Antibody recognition of a helical surface on an acyl carrier protein

A surface that mixes aliphatic and charged side chains poses a double problem: a binder must shield the hydrocarbon from water without leaving the neighbouring charges buried and unpaired. The site considered here, on an acyl carrier protein from Actinomycetes, is of this kind, and the binder is an antibody Fv. All structures and effects described are computed predictions, and none rests on a binding measurement.

The target sequence is MQAIAERVSVLLSDQFKVKPETIASEVTLGKLSFDSLVLIELGLVLDKEFGVEIADGELTEQHTLDDLVQLLSAKGAAV

The starting antibody is VH: QVQLQQSGPRLVRPSQTLSLTCAISGDSITRSRYGWSWIRQSPSRGLEWLGRTLYHGQWINDYAVSVKSRITVNPDTSRNQFTLQLNSVTPEDTALYYCARETFTAVGIYTDYWGQGTLVTVSS VL: QSALTQPASVSGSPGQSITISCTGTSSDIGARNAVSWYQQHPDKAPKVLLYDVSKRPSGVSSRFSGSKSGNTASLTISGLQAEDQADYHCSSVDLSLKWVFGGGTKLTVL

Predicted structure:
Amino acid sequence: MQAIAERVSVLLSDQFKVKPETIASEVTLGKLSFDSLVLIELGLVLDKEFGVEIADGELTEQHTLDDLVQLLSAKGAAV
Amino acid sequence: QVQLQQSGPRLVRPSQTLSLTCAISGDSITRSRYGWSWIRQSPSRGLEWLGRTLYHGQWINDYAVSVKSRITVNPDTSRNQFTLQLNSVTPEDTALYYCARETFTAVGIYTDYWGQGTLVTVSS
Amino acid sequence: QSALTQPASVSGSPGQSITISCTGTSSDIGARNAVSWYQQHPDKAPKVLLYDVSKRPSGVSSRFSGSKSGNTASLTISGLQAEDQADYHCSSVDLSLKWVFGGGTKLTVL
């Protein structure tokens, strides 16, 4: 869980240019400026990084970062 | 092979609506990871992206800021095509219009298939 | 969204290498590795040469290569041939996945 959270945080800052100081477990993807369109790319990045499959529309703006980490863990993301 | 076939009128009067259709063969308009865009080209402005539609659990539309108030891109799943509507045209909208398929990667987007182009003239 | 800056024209002789630059901002080229390049012959639709900065689609010659440093991307054409005479367009997307295109570069093969 913590290792997944750390890798997600690095992806958000490196690839999506999210400011590291705004990344917190309770913050929603919508608050980080992930709209429905950008969520498509986030899903592709997570599929590649964690070897999981994220279905169309499975990620939403209302997901928190903690929700995202739990989703990845449930799909068998290893670290 | 994916092919994009464009149709629509080539002359439109100022203040009217420009309407173009792009028919898709060899792929589905609802295919995951693909978007469907309109792009235009003029000598003065070069290539200019106008907007897209795509299906990703729901229909998503996204438009360039410069035309957002006047543009609609509509999918038609039963005919496997999408349309451009651009309202209130002026002579500045005279251009060669292309439809294109966008491919999403883990890094960004690129266009891999383009329609043949339709030269639209806006003149009285 | 801002236009990307390309030189208006470049020229080279058969067999030479040429490079076309494409300069954007920290909000597009600098933010993502999403640069693509399109070749356009007269009266033809553009055709993708490179995507994701340096990746070639199947069927595109290895004479076409791409790179990026900071806010500037480059297309290099080695072993220049007469049929390379065309317009070349660079593009990227911003963080909102809106397209940004360069003004185009006319390559003349002398």
């Amino acid at each position: 869980m913590q290792a997944i959270a750390e890798r997600v945080s690095v992806l958000l800052s490196d690839q999506f240019k999210v400011k590291p100081e705004t990344i917190a477990s309770e913050v929603t993807l919508g608050k980080l400026s992930f709209d429905s369109l950008v969520l498509i790319e986030l899903g592709l990045v997570l599929d590649k990084e964690f070897g999981v499959e994220i279905a169309d529309g499975e990620l939403t703006e209302q997901h928190t970062l903690d929700d995202l980490v739990q989703l990845l863990s449930a799909k068998g993301a290893a670290v | 092979q994916v092919q994009l076939q464009q149709s629509g009128p080539r002359l439109v009067r100022p203040s009217q609506t420009l309407s173009l259709t792009c028919a898709i063969s060899g792929d589905s308009i609802t295919r995951s990871r693909y978007g469907w865009s309109w792009i235009r080209q003029s000598p003065s402005r070069g290539l200019e992206w106008l907007g897209r539609t795509l299906y990703h659990g729901q229909w998503i539309n996204d438009y360039a800021v410069s035309v957002k108030s006047r543009i609609t891109v509509n999918p038609d799943t039963s005919r496997n095509q999408f349309t451009l509507q651009l309202n209130s045209v002026t002579p500045e909208d005279t251009a060669l219009y292309y439809c294109a398929r966008e491919t999403f990667t883990a890094v960004g987007i690129y266009t891999d298939y383009w329609g043949q182009g339709t030269l639209v003239t806006v003149s009285s | 969204q801002s236009a990307l800056t390309q030189p208006a024209s470049v020229s080279g002789s058969p067999g030479q290498s040429i490079t076309i630059s494409c300069t954007g901002t920290s909000s597009d080229i600098g933010a993502r590795n999403a640069v693509s390049w399109y070749q356009q012959h007269p009266d033809k639709a553009p055709k993708v040469l490179l995507y994701d900065v340096s990746k070639r689609p199947s069927g595109v010659s290895s004479r076409f290569s791409g790179s990026k440093s900071g806010n500037t991307a480059s297309l290099t054409i080695s072993g220049l041939q007469a049929e390379d005479q065309a317009d070349y367009h660079c593009s990227s997307v911003d963080l909102s996945l809106k397209w940004v295109f360069g003004g185009g570069t006319k390559l003349t093969v002398l």

Numbering is sequential along each chain. In the starting model, the heavy chain covers target Leu37, Ile40, Leu44 and Val45, with polar contacts to target Glu41 and Asp56, while the light chain reaches target Lys17, Leu37 and Glu41. A script chooses the mutations, and each design is compared with the parent sequence, meaning the best design up to that point.

The first design combines heavy-chain I60R + F104Y with light-chain R32H. In the parent sequence, Ile60 rests on target Ser36 and Leu37, Phe104 covers target Leu37 and Ile40, and Arg32 forms a salt bridge with target Glu41. The predicted outcome for engagement of the target is a large loss. No reliable binding geometry emerges. A charge placed beside Leu37 or the removal of the salt bridge could be responsible, but the mutations cannot be judged separately.

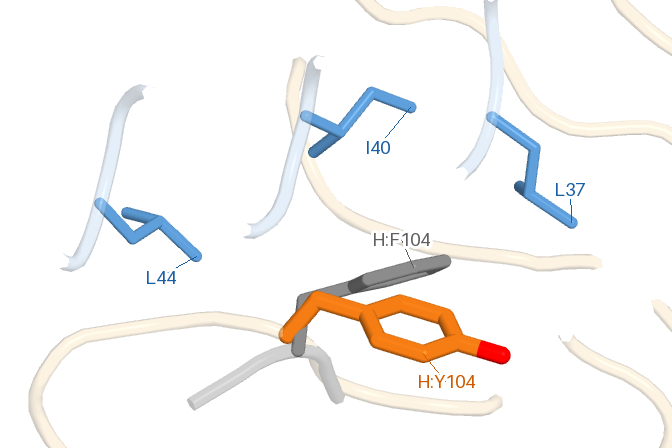
Heavy-chain F104Y is shown near target Leu37, Ile40 and Leu44, with the old side chain gray, the new one orange and target residues blue. Here and below, any dashes link polar atoms that lie close in one sampled model; the description keeps to bonds found in a majority of the models.

Heavy-chain G57S adds a side chain to a CDR-H2 glycine that only grazes target Asp56. In terms of binding, the mutation is predicted to make the antibody superior to the parent sequence, and it is carried forward. The serine lies lightly against target Asp56 and Gly57, a change too small for the contacts to explain the gain.

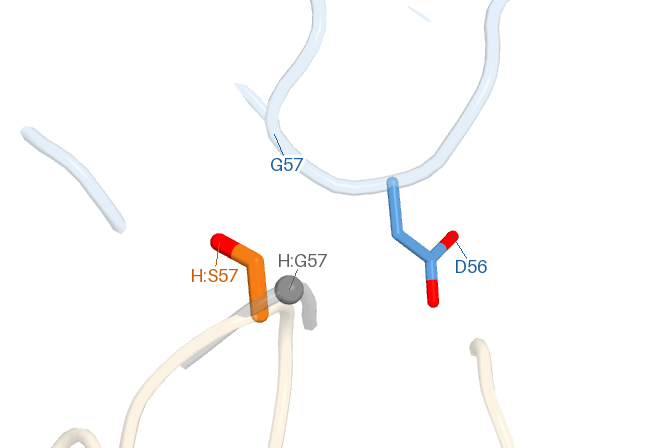
Heavy-chain G57S is shown beside target Asp56 and Gly57.

Heavy-chain I60H replaces the CDR-H2 isoleucine that lies against target Ser36 and Leu37. This design shows a large loss of predicted affinity, and the antibody can no longer be placed with confidence. Because the mutation stands alone, the loss belongs to this position. A flat, polar imidazole is probably a poor substitute for a branched hydrocarbon next to a leucine.

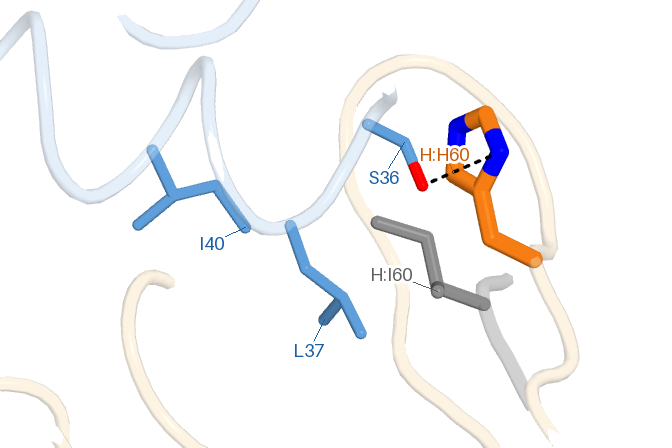
Heavy-chain I60H is shown with target Ser36, Leu37 and Ile40.

Heavy-chain I60S + F104M alters the same isoleucine together with the CDR-H3 phenylalanine over target Leu37 and Ile40. Much weaker binding is computed for the pair, with no dependable model of the complex. Serine presumably leaves Leu37 less well covered, while the effect of exchanging a rigid ring for flexible methionine remains unresolved.

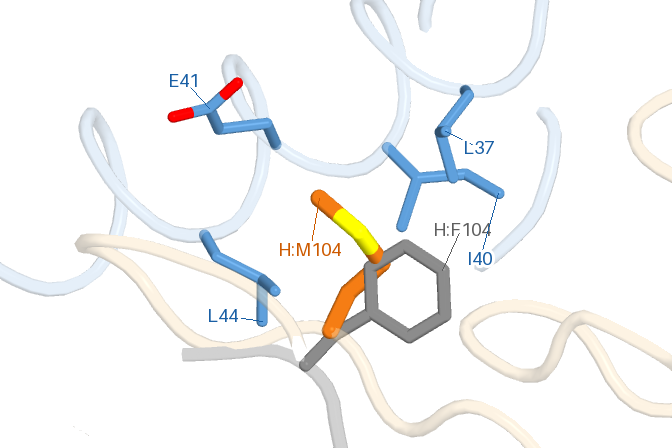
Heavy-chain F104M is shown with target Leu37, Ile40, Glu41 and Leu44.

Heavy-chain Q58H + T105N and light-chain G30Y change residues in marginal contact: Gln58 with target Ser36, Thr105 with target Glu41 and Leu44, and Gly30 with target Lys17. Grafting them onto the parent sequence greatly loosens its modelled grip. His58 stays near Ser36, Asn105 brushes only Leu44, and Tyr30 finds no lasting partner. Heavy-chain Ala106 also loses its packing against target Leu44, which suggests that changes at lightly engaged positions can disturb a neighbour.

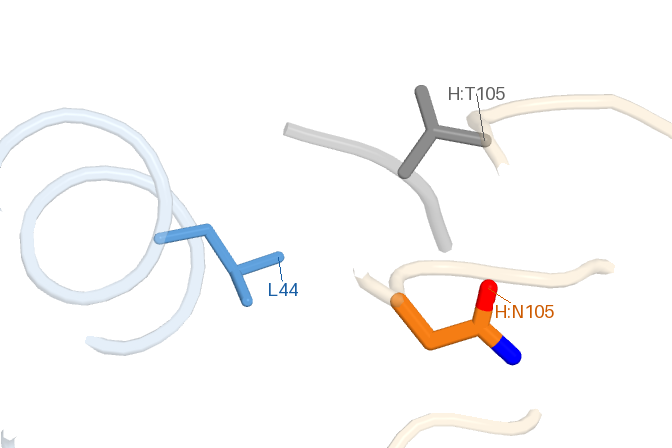
Heavy-chain T105N is shown beside target Leu44.

Heavy-chain S57H + F104Y replaces the serine that skims target Asp56 and Gly57 and the phenylalanine on target Leu37 and Ile40. The expected consequence is greatly weakened binding. The orientation of the antibody becomes uncertain, so no contacts are available to explain the result. Histidine may be too bulky for its place in CDR-H2, although this design does not isolate it.

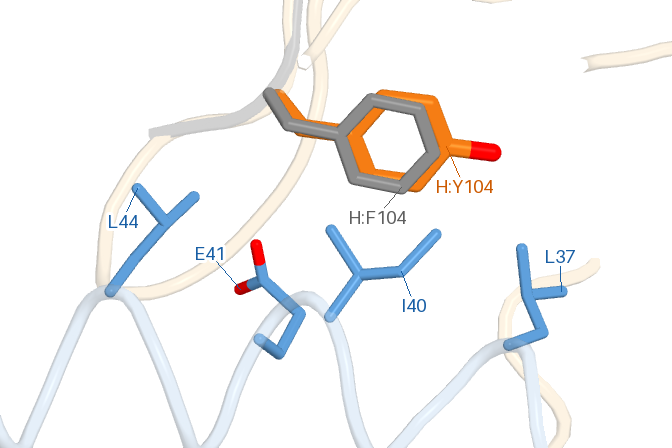
Heavy-chain F104Y is shown among target Leu37, Ile40, Glu41 and Leu44.

The next design joins heavy-chain S32N + T105M to light-chain A31E. Ser32 hydrogen-bonds to target Asp56, Thr105 sits loosely by target Glu41 and Leu44, and Ala31 lies against target Lys17. The computed outcome for engagement is a large loss, and no trustworthy complex results. Glutamate beside lysine looks attractive, but exposed ion pairs often yield little, and lengthening Ser32 may spoil its hydrogen bond.

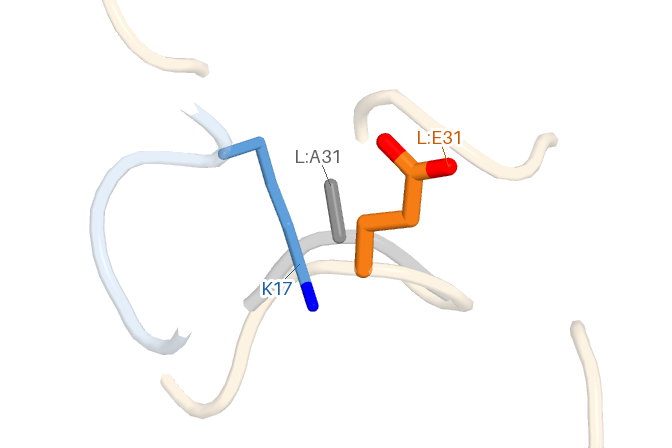
Light-chain A31E is shown beside target Lys17.

Heavy-chain H56Y is combined with light-chain A31G + L95R. His56 contacts target Ile40 and Asp56, Ala31 meets target Lys17, and Leu95 rests on target Phe16 and Lys17. These mutations are predicted to make the binder far inferior to the parent sequence. Tyr56 keeps the histidine's partners and adds target Gly57, Gly31 retains only faint contact with Lys17, and Arg95 trades packing for a hydrogen bond to the Phe16 backbone. On target Leu37, heavy-chain Leu54 gains contact as heavy-chain Arg52 loses it. Reduced light-chain packing plausibly contributes, as may the larger ring at heavy-chain position 56.

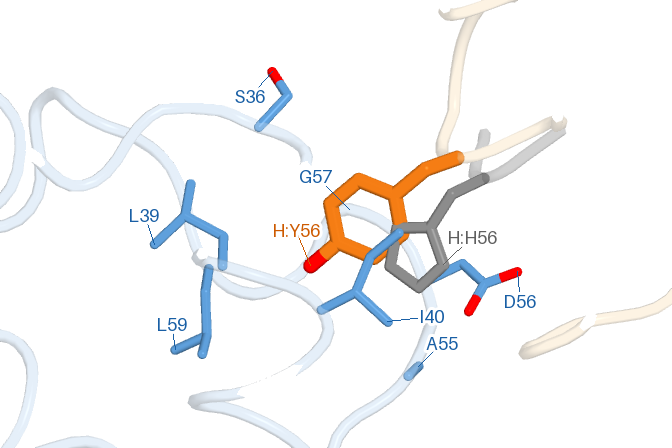
Heavy-chain H56Y is shown with nearby target residues, including Ile40, Asp56 and Gly57.

Heavy-chain R33K + Y34I falls in CDR-H1, where Arg33 lies on target Leu44 and pairs with target Asp47, while Tyr34 has no persistent target contact. The design shows a gain in predicted affinity and becomes the parent sequence. Lys33 keeps the Leu44 contact but forms its salt bridge with target Asp56. Ile34 remains unengaged, and heavy-chain Arg52 loses its packing against target Leu37. The relocated ion pair may suit the site better, though an indirect effect of Ile34 on the loop is also possible.

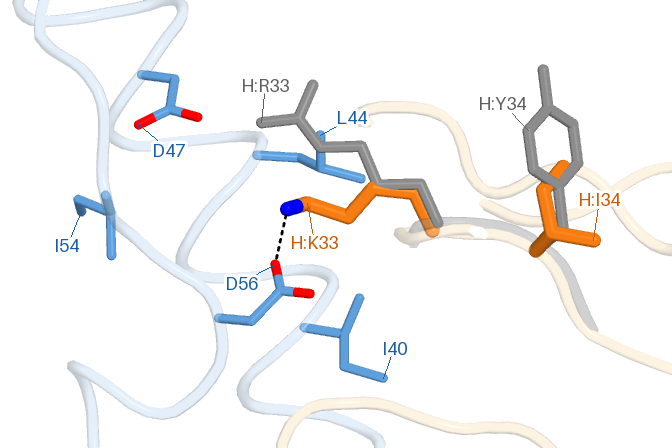
Heavy-chain R33K + Y34I is shown with target Ile40, Leu44, Asp47, Ile54 and Asp56.

Heavy-chain K33F + H56L + I60Y replaces the lysine that engages target Leu44 and Asp56, the histidine on target Ile40 and Asp56, and the isoleucine on target Ser36 and Leu37. Much weaker binding is computed, without a credible docked arrangement. The substitutions probably deprive Asp56 of polar partners, and they also remove an isoleucine already seen to be sensitive.

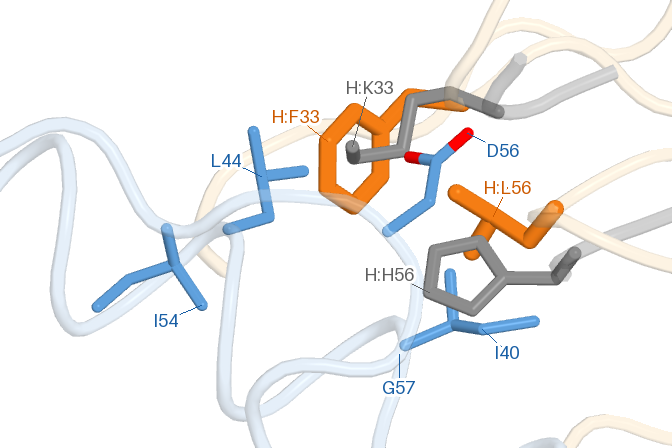
Heavy-chain K33F + H56L is shown with target Ile40, Leu44, Ile54, Asp56 and Gly57.

Heavy-chain T105V + G108K is paired with light-chain S96R. The original contacts are all slight: Thr105 with target Glu41 and Leu44, Gly108 with target Glu41, and Ser96 with target Leu37 and Val38. Adding these mutations to the parent sequence greatly loosens its predicted grip, and the binding mode is left unresolved. Although positive charge might seem to suit an acidic target, long cationic side chains may not fit so close to this helix.

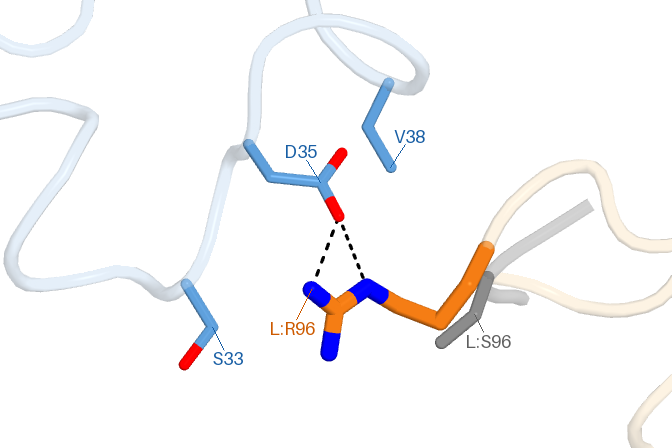
Light-chain S96R is shown with target Ser33, Asp35 and Val38.

Heavy-chain H56N + F104Y + V107S changes the histidine on target Ile40 and Asp56, the phenylalanine on target Leu37 and Ile40, and a valine that just reaches target Glu41. The predicted consequence is strengthened binding, and all three mutations are retained. Asn56 preserves the histidine's packing and hydrogen-bonds to the backbone of target Gly57, Ser107 makes a backbone hydrogen bond with Glu41, and Tyr104 keeps Leu37 but gives up Ile40. Elsewhere, heavy-chain Lys33, Arg52 and Ala106 gain packing against target Ile40, Leu37 and Lys48, respectively. The added hydrogen bonds are a likely source of the gain, but no single mutation can be credited. F104Y also occurs in two earlier rejected designs, a reminder that a combination says little about any one member.

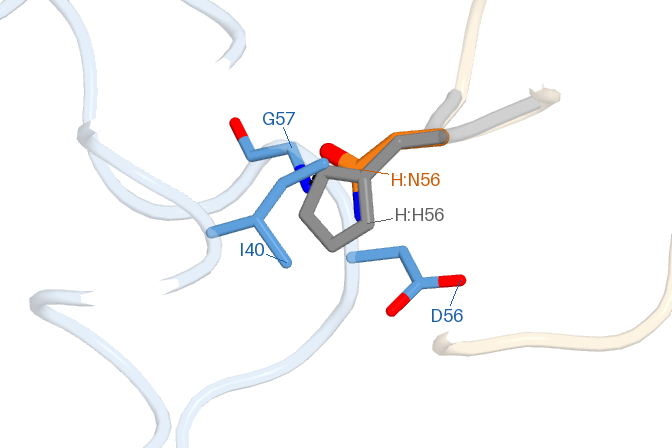
Heavy-chain H56N is shown with target Ile40, Asp56 and Gly57.

Heavy-chain L54V + A106F is introduced with light-chain G30S. Leu54 covers target Leu37 and Ile40, Ala106 sits against target Leu44, Val45 and Lys48, and Gly30 now has no stable contact. In predicted binding, this design is inferior to the parent sequence. Phe106 keeps the alanine's partners and adds a backbone hydrogen bond with target Gln15, Ser30 grazes target Lys17, and heavy-chain Tyr104 regains target Ile40. The shorter Val54, however, scarcely reaches Leu37 and Ile40, and this loss of central packing may outweigh the additions.

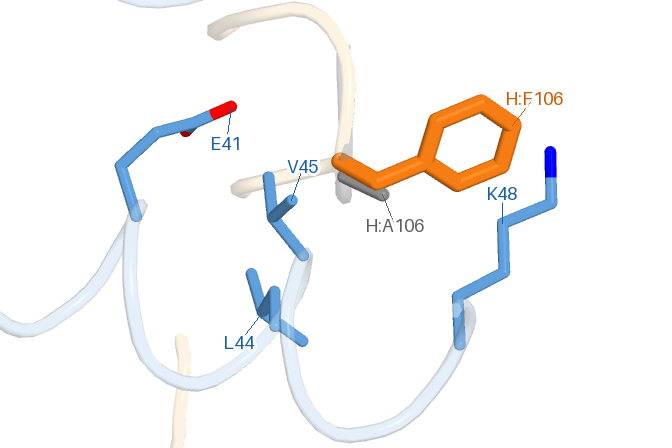
Heavy-chain A106F is shown with target Glu41, Leu44, Val45 and Lys48.

Heavy-chain N56Y accompanies light-chain L95Q. Asn56 contacts target Ile40 and Asp56 and bonds to the backbone of target Gly57, while Leu95 covers target Phe16 and Lys17. The design shows a large loss of predicted affinity. Tyr56 maintains the asparagine's interactions and also lies against Gly57, but Gln95 only brushes Lys17. Heavy-chain Ile60 and Ala106 lose their packing against target Leu37 and Lys48, respectively, and heavy-chain Ser107 loses its bond to target Glu41. Light-chain Lys55 also comes close to the like charge of target Lys48. Such scattered changes suggest that the antibody shifts, whether through the larger ring or the missing leucine.

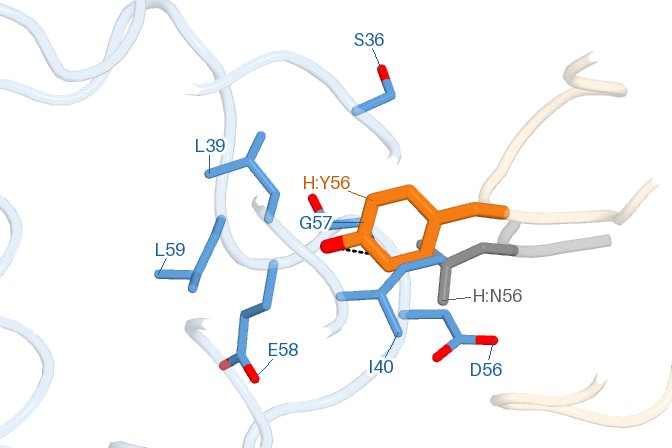
Heavy-chain N56Y is shown with surrounding target residues, including Ile40, Asp56 and Gly57.

Heavy-chain N56R + T105S and light-chain A31F replace the asparagine at target Ile40, Asp56 and Gly57, the threonine near target Glu41 and Leu44, and the alanine on target Lys17. Much weaker binding is computed, and the model settles on no reliable placement. Arginine and phenylalanine may crowd spaces that smaller residues fill, but there are no contacts to confirm this.

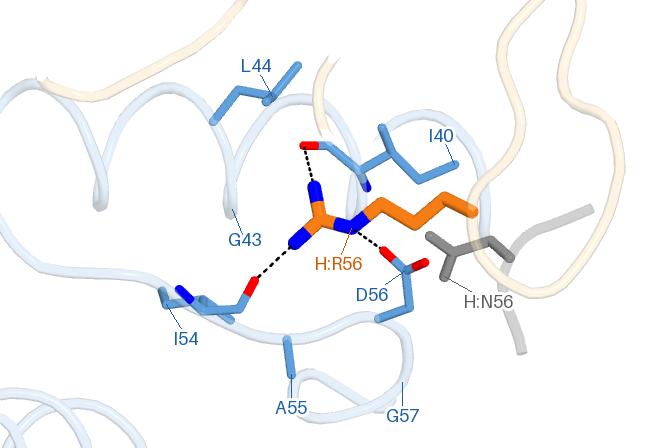
Heavy-chain N56R is shown with target residues including Ile40, Leu44, Asp56 and Gly57.

The best design overall carries heavy-chain R33K + Y34I + H56N + G57S + F104Y + V107S and an unchanged light chain. It is predicted to bind far better than the starting antibody, and its interface is modelled with confidence.

Its sequence is VH: QVQLQQSGPRLVRPSQTLSLTCAISGDSITRSKIGWSWIRQSPSRGLEWLGRTLYNSQWINDYAVSVKSRITVNPDTSRNQFTLQLNSVTPEDTALYYCARETYTASGIYTDYWGQGTLVTVSS VL: QSALTQPASVSGSPGQSITISCTGTSSDIGARNAVSWYQQHPDKAPKVLLYDVSKRPSGVSSRFSGSKSGNTASLTISGLQAEDQADYHCSSVDLSLKWVFGGGTKLTVL

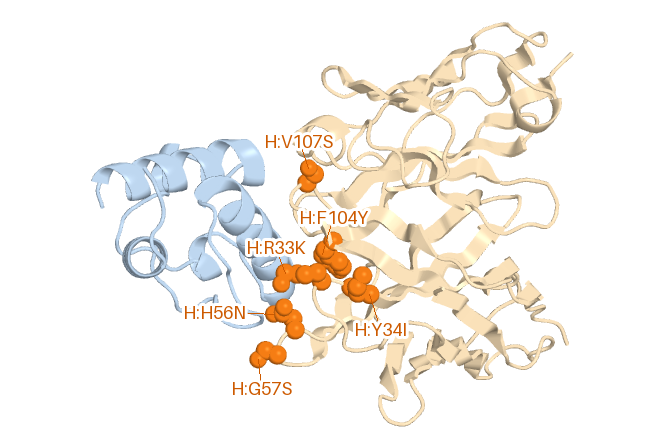
The whole final complex is shown with the target pale blue, the antibody pale orange and the side chains that differ from the start as orange spheres.

Taken together, the predictions favor close, largely nonpolar cover of the target helix. Heavy-chain Leu54, Ile60 and Tyr104 and light-chain Leu97 surround target Leu37, supported by heavy-chain Arg52 and Asp62, while heavy-chain Ala106 fits against target Leu44, Val45 and Lys48. The case for an aliphatic residue is strongest at heavy-chain position 60, where every design with a replacement fares much worse, including a single mutant. Light-chain Ala31 and Leu95 extend the nonpolar contact to the region of target Phe16 and Lys17.

Around this core, the predictions favor well-placed polar partners: heavy-chain Ser32 and Lys33 for target Asp56, a compact heavy-chain Asn56 for the backbone of target Gly57, and small heavy-chain Ser107 and Gly108 for backbone hydrogen bonds with target Glu41. Serine is also preferred to glycine at heavy-chain position 57. They disfavor making the aliphatic contacts shorter or more polar, placing bulky residues at heavy-chain position 56, and adding long charged side chains merely because an opposite charge is nearby, although most of these cautions rest on mutations tested in combination.